Side-chain changes in a minibinder against a Leptospiraceae ferredoxin domain

The surface covered by the binder took in part of a beta sheet, the neighboring loops and the tyrosine-rich N-terminal stretch of the target, a (2Fe-2S) ferredoxin domain-containing protein from a Leptospiraceae bacterium. The 86-residue binder laid its second helix across this surface and paired its second strand with a target strand. Every structure and outcome here came from computation, and nothing was measured.

Target sequence: MENYYESHIFVCENQREPGKRISCGNQNSLEIRNYLKSEVKGRGLSKKIRINSSGCLDRCEEGPVLVAYPKGDWFCIHNLEEAERFLENYVYSENKESISNLELKKTRE

Starting binder: GIKRRVRIKMPYNKEKLLKLAKEEGINVKVVEQLLNYTEFDLLPNAREEGYIQLIDDDDDEEITIKLRKNEKGEIEIELEYIEYEN

The two are predicted to dock like this:
Amino acid sequence: MENYYESHIFVCENQREPGKRISCGNQNSLEIRNYLKSEVKGRGLSKKIRINSSGCLDRCEEGPVLVAYPKGDWFCIHNLEEAERFLENYVYSENKESISNLELKKTRE
Amino acid sequence: GIKRRVRIKMPYNKEKLLKLAKEEGINVKVVEQLLNYTEFDLLPNAREEGYIQLIDDDDDEEITIKLRKNEKGEIEIELEYIEYEN
């Protein structure tokens, strides 16, 4: 398979010191990433679905953010319930409209 | 523990980086995908930070790509590869 990742997801885990610009890491994004990665691994899907991390994606005020490739879709995921809905409706199926309230605009241009 | 660490820092040159990654035994398809996401999507939109860092990891290894635009507007690449003992 030439592009063996069906979903390549990057969760922003950037952390900043208290009192500085808001960051995704200070908004519990590590717990979100760990949940997503554990769930995908537990289903045996880690060869097709990669849950990864990133530094600052320059959207932390909208955070906690993630971006999903190859489509380039952006989401804000605040807790494990929303993370579960993201997996069920975006990653495991093509039901993005059911979680449109979690989706962020792709471009700021 | 860490079994092996490779660090490559260079001016942006996709073909050269992929060749070096292949020589080090790093998955070039993953490196190319990370470069594409950063160069064409993420870095152009990273106005305040001026760089993008993506990390691709599992239990055995970790690939980190960082692209940064310097003061002259030139793009610099840093690739870090870590192989873990398991």
């Amino acid at each position: 398979m030439e592009n063996y990742y069906e979903s390549h997801i990057f969760v922003c885990e950037n952390q900043r010191e208290p009192g500085k610009r808001i960051s995704c890491g200070n908004q519990n994004s590590l717990e979100i990433r760990n949940y997503l990665k554990s769930e995908v691994k537990g289903r045996g899907l880690s060869k097709k679905i990669r849950i990864n991390s990133s530094g600052c994606l320059d959207r932390c005020e909208e955070g906690p953010v993630l971006v999903a490739y190859p489509k380039g879709d952006w989401f804000c995921i605040h807790n494990l319930e929303e993370a579960e809905r993201f997996l069920e409706n975006y990653v495991y199926s093509e039901n993005k409209e059911s979680i449109s309230n979690l989706e962020l605009k792709k471009t700021r241009e | 523990g860490i079994k092996r660490r490779v660090r490559i820092k260079m001016p942006y040159n996709k073909e050269k980086l992929l060749k070096l990654a292949k020589e080090e035994g790093i998955n070039v398809k993953v490196v190319e995908q990370l470069l594409n996401y950063t160069e064409f999507d993420l870095l152009p939109n990273a106005r305040e930070e001026g760089y993008i860092q993506l990390i691709d990891d599992d239990d055995d290894e970790e690939i980190t790509i960082k692209l940064r635009k310097n003061e002259k507007g030139e793009i610099e690449i840093e690739l870090e590869y870590i192989e873990y003992e398991n």

Each variant was built on the incumbent, the best design up to that point, and compared with it. Changes are always in the binder, and target residues are marked as such.

1. The first variant combined Y to I at position 51 with L to W at position 54. Loop residue Y51 had grazed target C56, while L54, in the second strand, had rested against target F10 and S54. With both introduced, predicted affinity fell sharply. No reliable binding arrangement emerged. Tryptophan may have been too bulky there, but the effects of the two changes could not be separated.

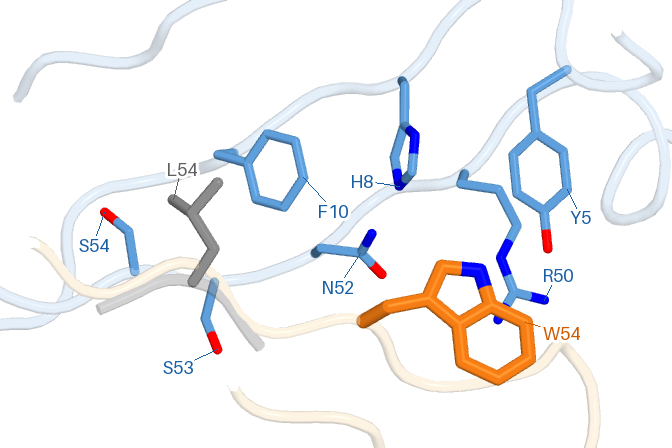
L to W at position 54 near target H8, F10 and S54, with the variant overlaid on the earlier pose, the old side chain gray, the new one orange and target residues blue. Each close-up shows one of several predicted models, with close polar atoms joined by dashes; the text counts only contacts that most of the models share.

2. Next came V to F at position 30 and I to S at position 52. In the second helix, V30 had leaned on target Y5, and strand residue I52 had brushed target C56 and L57. When these were applied, binding was expected to weaken. F30 still met target Y5, but the binder moved, and its L42 left target L57 and W74. Either the larger ring or the loss of a hydrophobic strand residue could have been responsible.

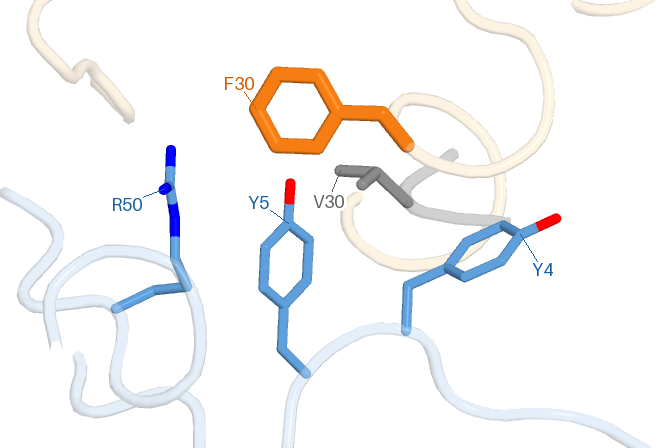
V to F at position 30, with target Y4, Y5 and R50.

3. L to Y at position 54 was tested alone, replacing the leucine beside target F10 and S54. Relative to the incumbent, predicted binding deteriorated. The tyrosine lay against target Y5 and H8, hydrogen-bonding to the former, and the binder settled differently. Its L42 also lost target W74. The new hydrogen bond apparently did not repay the loss of a compact hydrophobic fit against target F10.

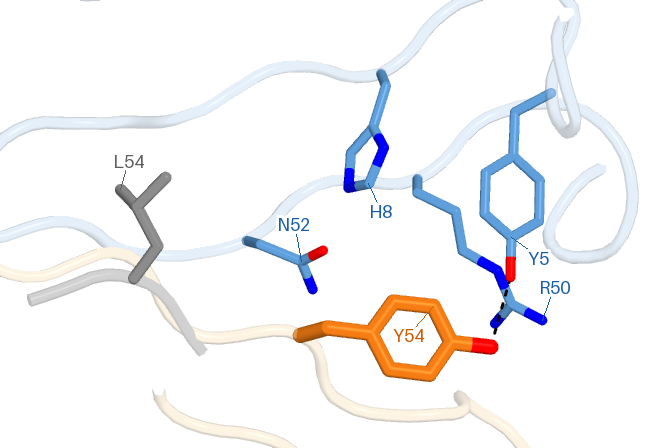
L to Y at position 54 near target Y5 and H8, with the old binder overlaid on the new pose.

4. This variant carried E to Q at position 48 and Q to R at position 53. Loop residue E48 had formed a salt bridge with target R21, and Q53 had paired its backbone with target G55. Against the target, the variant was predicted to perform worse than the incumbent. R53 kept the pairing, but Q48 found no lasting partner, and binder E49 lost its salt bridge to target R16. Either change might have unsettled this region.

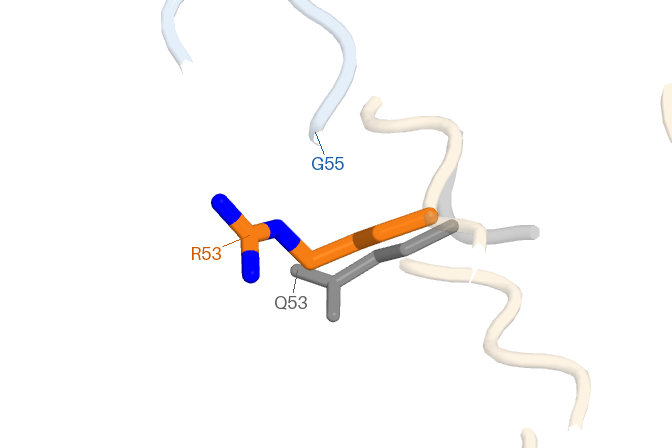
Q to R at position 53, beside target G55.

5. Q to N at position 33 accompanied A to R at position 46. Helix residue Q33 had skimmed target N3, Y5 and H8, and loop residue A46 had only just reached target D58. With these introduced, modelled affinity rose, and the variant became the incumbent. N33 remained in light contact with the target's N-terminal stretch. R46 hydrogen-bonded to the backbone of target C56 and lay along target D58. A long, positive side chain plausibly suited that acidic spot, though neither change was tested alone.

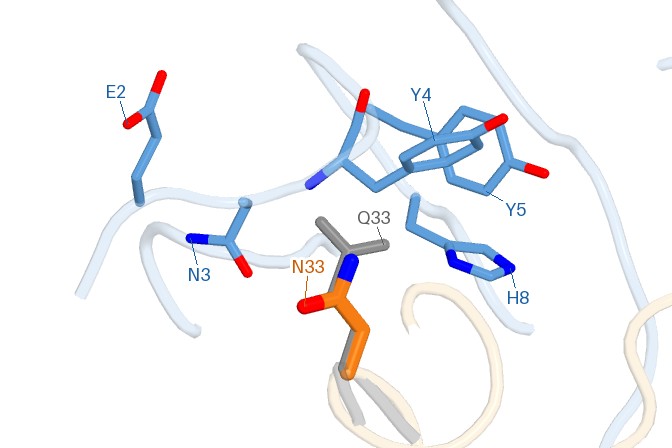
Q to N at position 33, among target E2, N3, Y4, Y5 and H8.

6. V to L at position 30 altered a helix residue that now sat against target Y4 and Y5. When it was applied, binding was expected to strengthen, and the leucine was carried forward. It kept the same partners, while binder N27 settled against target Y4 and binder K29 gained a salt bridge to target E2. The longer aliphatic side chain probably seated this end of the helix better, outweighing salt bridges lost to target K37 and K41.

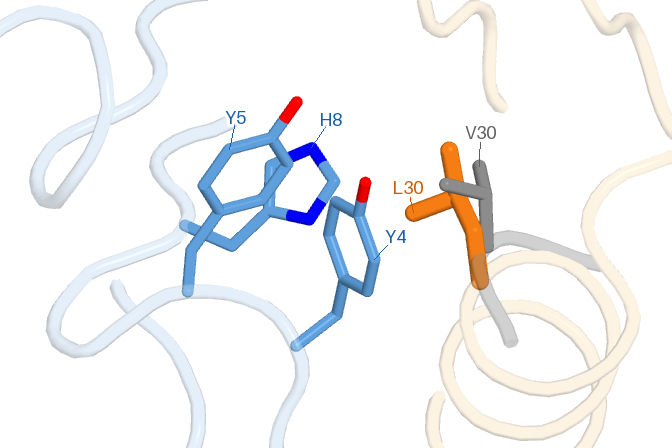
L in place of V at position 30, with target Y4, Y5 and H8.

7. T to M at position 38 concerned a helix residue with no persistent target contact. Relative to the incumbent, predicted binding was essentially unchanged, and threonine stayed. Methionine did not engage the target either, so its extra hydrophobic surface presumably had nothing there to cover.

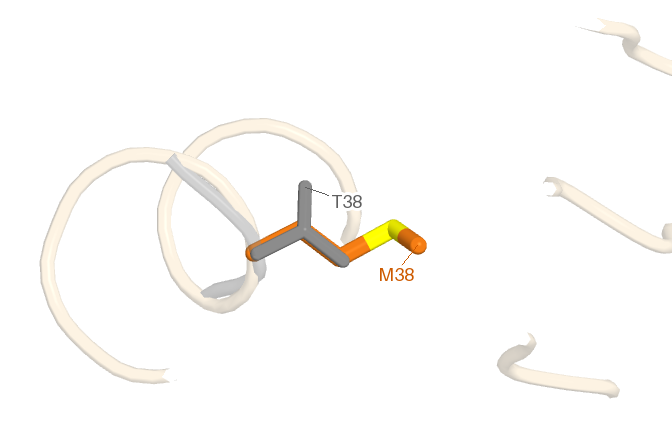
T to M at position 38, with no target residue close enough to draw.

8. I to V at position 52 was paired with Q to E at position 53. I52 had no regular partner in the incumbent, and Q53 held the backbone pairing with target G55. The variant was predicted to perform worse than the incumbent. V52 grazed target C56 and L57, and E53 extended its backbone bonding to target C56, but binder K29 lost target E2. The local contacts did not explain the decline.

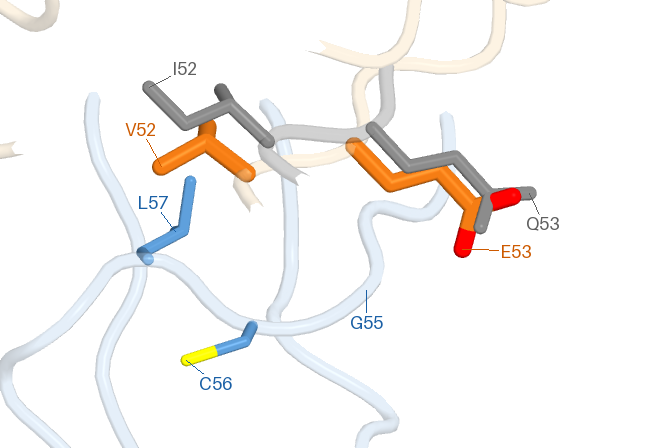
Q to E at position 53 and I to V at position 52, beside target G55, C56 and L57.

9. K to E at position 16 was combined with Q to E at position 53. K16, in the first helix, had no stable contact with the target, whereas Q53 paired with target G55. With both introduced, computed affinity fell steeply. E16 made no contact and the pairing survived, but binder R46, R47 and E48 lost bonds to target C56, D58 and R16, respectively. The added negative charge may have disturbed the binder's loop indirectly.

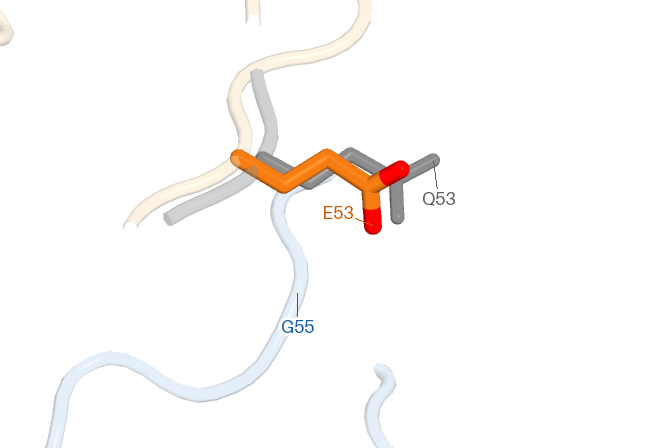
Q to E at position 53, next to target G55.

10. L to V at position 17 came with Q to E at position 53. L17 was another first-helix residue without a target partner, and Q53 was bonded to the backbone of target G55. When these were applied, binding was expected to weaken. The contacts looked the same and offered no explanation. Glutamate at 53 was common to three declines, which made it a suspect, although it was never isolated.

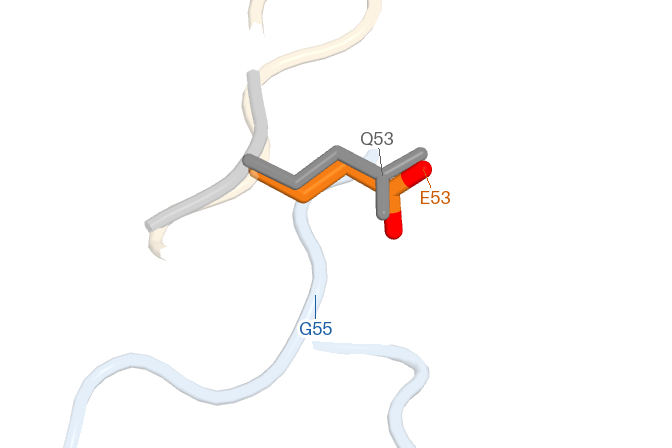
E in place of Q at position 53, with target G55.

11. This variant made F to N at position 40 and D to Y at position 56. Helix residue F40 had a backbone-mediated hydrogen bond with target R108. Strand residue D56 had touched target N52, hydrogen-bonded to target H8 and formed a salt bridge with target R50. Relative to the incumbent, predicted binding improved, and both changes were kept. N40 had no lasting contact, while Y56 hydrogen-bonded to target Y5 and lay against both it and target R50. An aromatic ring can cover tyrosine and arginine surfaces well, which may have outweighed the lost charge pair.

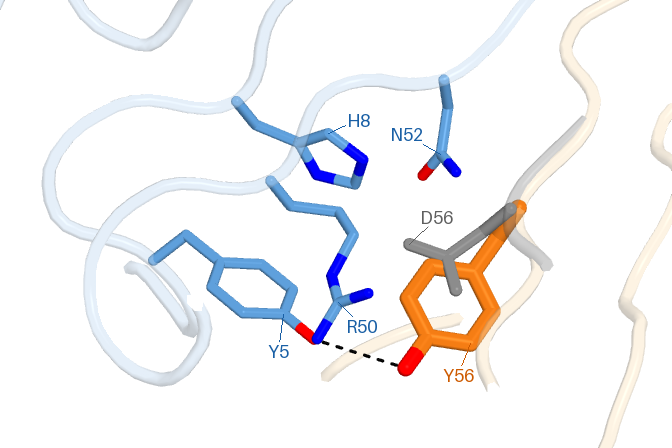
D to Y at position 56, among target Y5, H8, R50 and N52.

12. Y to F at position 51 removed the hydroxyl from a loop residue that only brushed target C56. The variant was predicted to perform on par with the incumbent and was not adopted. F51 made the same faint contact, suggesting that the hydroxyl contributed little.

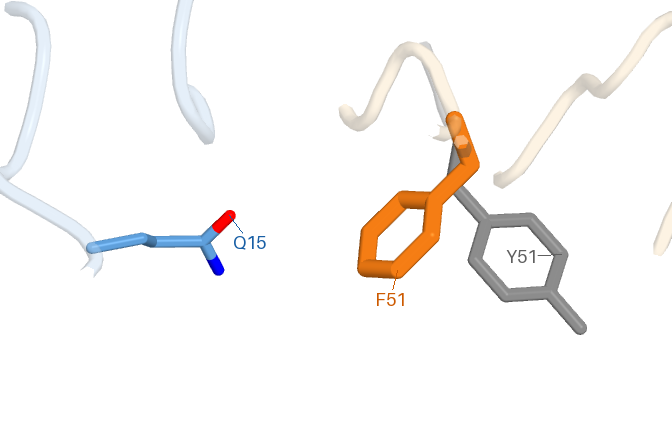
Y to F at position 51, near target Q15.

13. E to S at position 48 replaced a glutamate that formed salt bridges with target R16 and R21. It also made a backbone hydrogen bond with target D58, whose like charge lay close by. With serine introduced, predicted affinity held about steady, and the incumbent remained. S48 kept the backbone bond and added a hydrogen bond to target D58. That bond and the relief of repulsion may have offset the lost salt bridges.

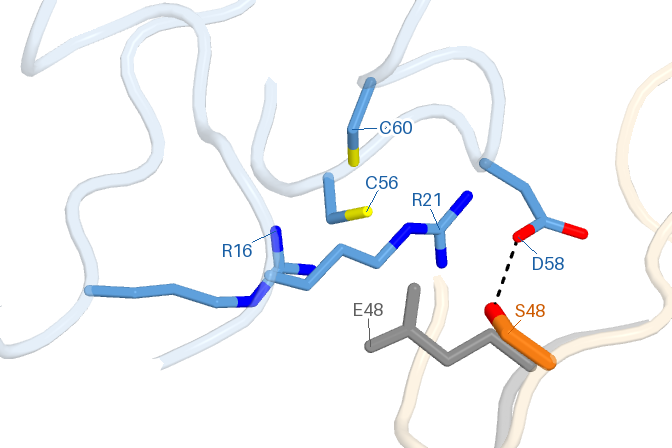
E to S at position 48, with target R16, R21 and D58.

14. L to W at position 42 was joined by L to A at position 54. Helix residue L42 had nestled against target L57 and W74, and L54 against target F10. When these were applied, binding was expected to weaken greatly. W42 retained only target L57, A54 lost target F10 and merely skimmed target H8 and N52, and the binder was displaced. Enlarging one leucine and trimming the other probably spoiled the hydrophobic fit, though their shares were unknown.

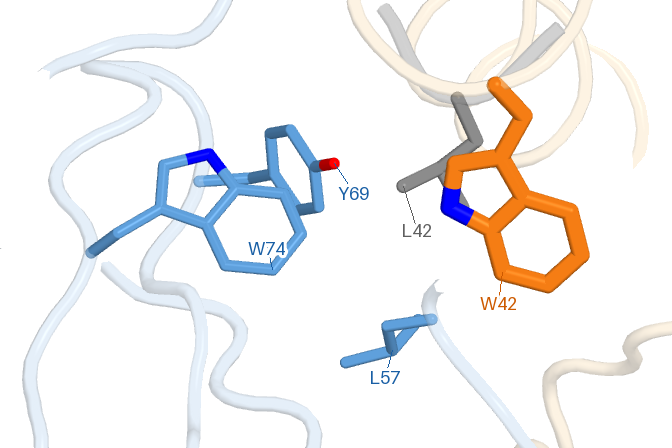
L to W at position 42, with target L57, Y69 and W74.

15. D to Y at position 41 went with L to F at position 54. Helix residue D41 had lain against target Y69 and hydrogen-bonded to it, while L54 met target F10. Relative to the incumbent, predicted binding deteriorated severely. Y41 spread along target Y69 through G72, bonding to the backbone of target P70, and F54 still reached target F10. However, binder L42 lost target L57, and binder E48 lost target R21. Either ring may have kept its neighbors from seating closely.

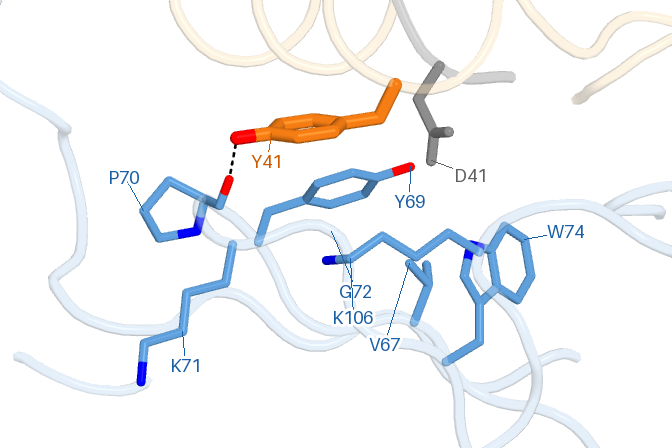
D to Y at position 41, beside target Y69, P70, K71 and G72.

16. Y to N at position 56 replaced the ring that lay against target Y5 and R50 and hydrogen-bonded to the former. The variant was predicted to perform far worse than the incumbent. N56 touched and hydrogen-bonded to target H8, giving up both former partners. This single change supported the importance of tyrosine here, although asparagine also lacked the original aspartate's charge.

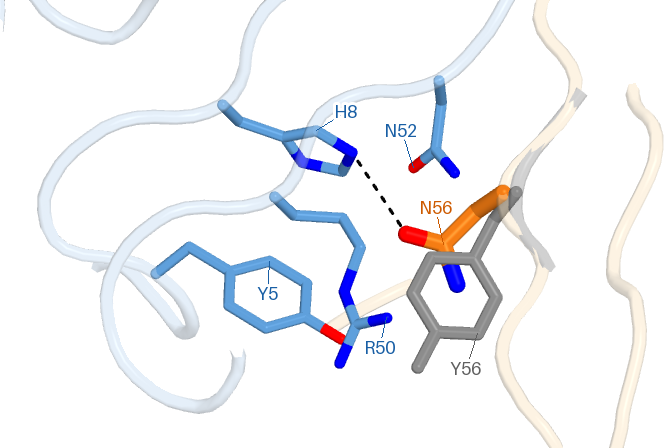
Y to N at position 56, with target Y5, H8, R50 and N52.

The best design overall was variant 11, with a confidently modelled interface and far better predicted binding than the start. It carried V to L at position 30, Q to N at position 33, F to N at position 40, A to R at position 46 and D to Y at position 56.

Final binder: GIKRRVRIKMPYNKEKLLKLAKEEGINVKLVENLLNYTENDLLPNRREEGYIQLIYDDDDEEITIKLRKNEKGEIEIELEYIEYEN

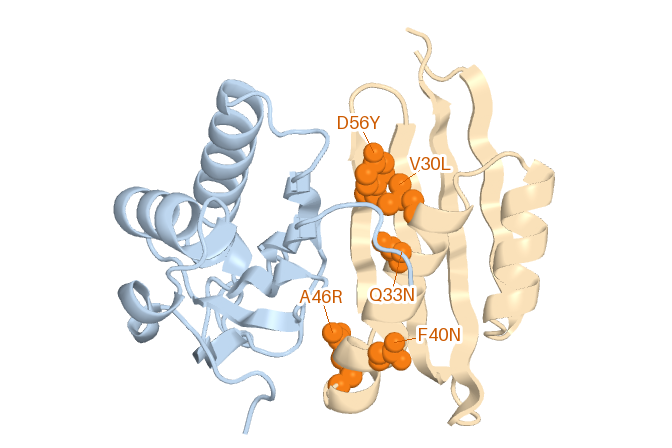
The final complex, with the target pale blue, the binder pale orange and the side chains that differ from the start as orange spheres.

For this target, the predictions favored leucine at binder position 30 against target Y4, and tyrosine at 56 against target Y5 and R50. They also favored keeping leucine at 54 on target F10, where every replacement appeared in a poorer variant, and at 42 against target L57 and W74. Binder L34 and Y37 completed this hydrophobic center, and the backbones of binder Q53 and I55 paired with target G55 and S53.

Around that center, the models favored polar partners: binder D41 for target Y69, and the jointly introduced N33 and R46 for the target's N-terminal backbone and its C56 and D58, respectively. Position 48 accepted glutamate or serine, 51 either tyrosine or phenylalanine, and methionine at 38 added nothing. The clearest things to avoid were tyrosine at 54 and asparagine at 56. Other replacements at 54, large rings at 30, 41 or 42, and charged residues at 53 also looked unfavorable, though each was seen only alongside another change.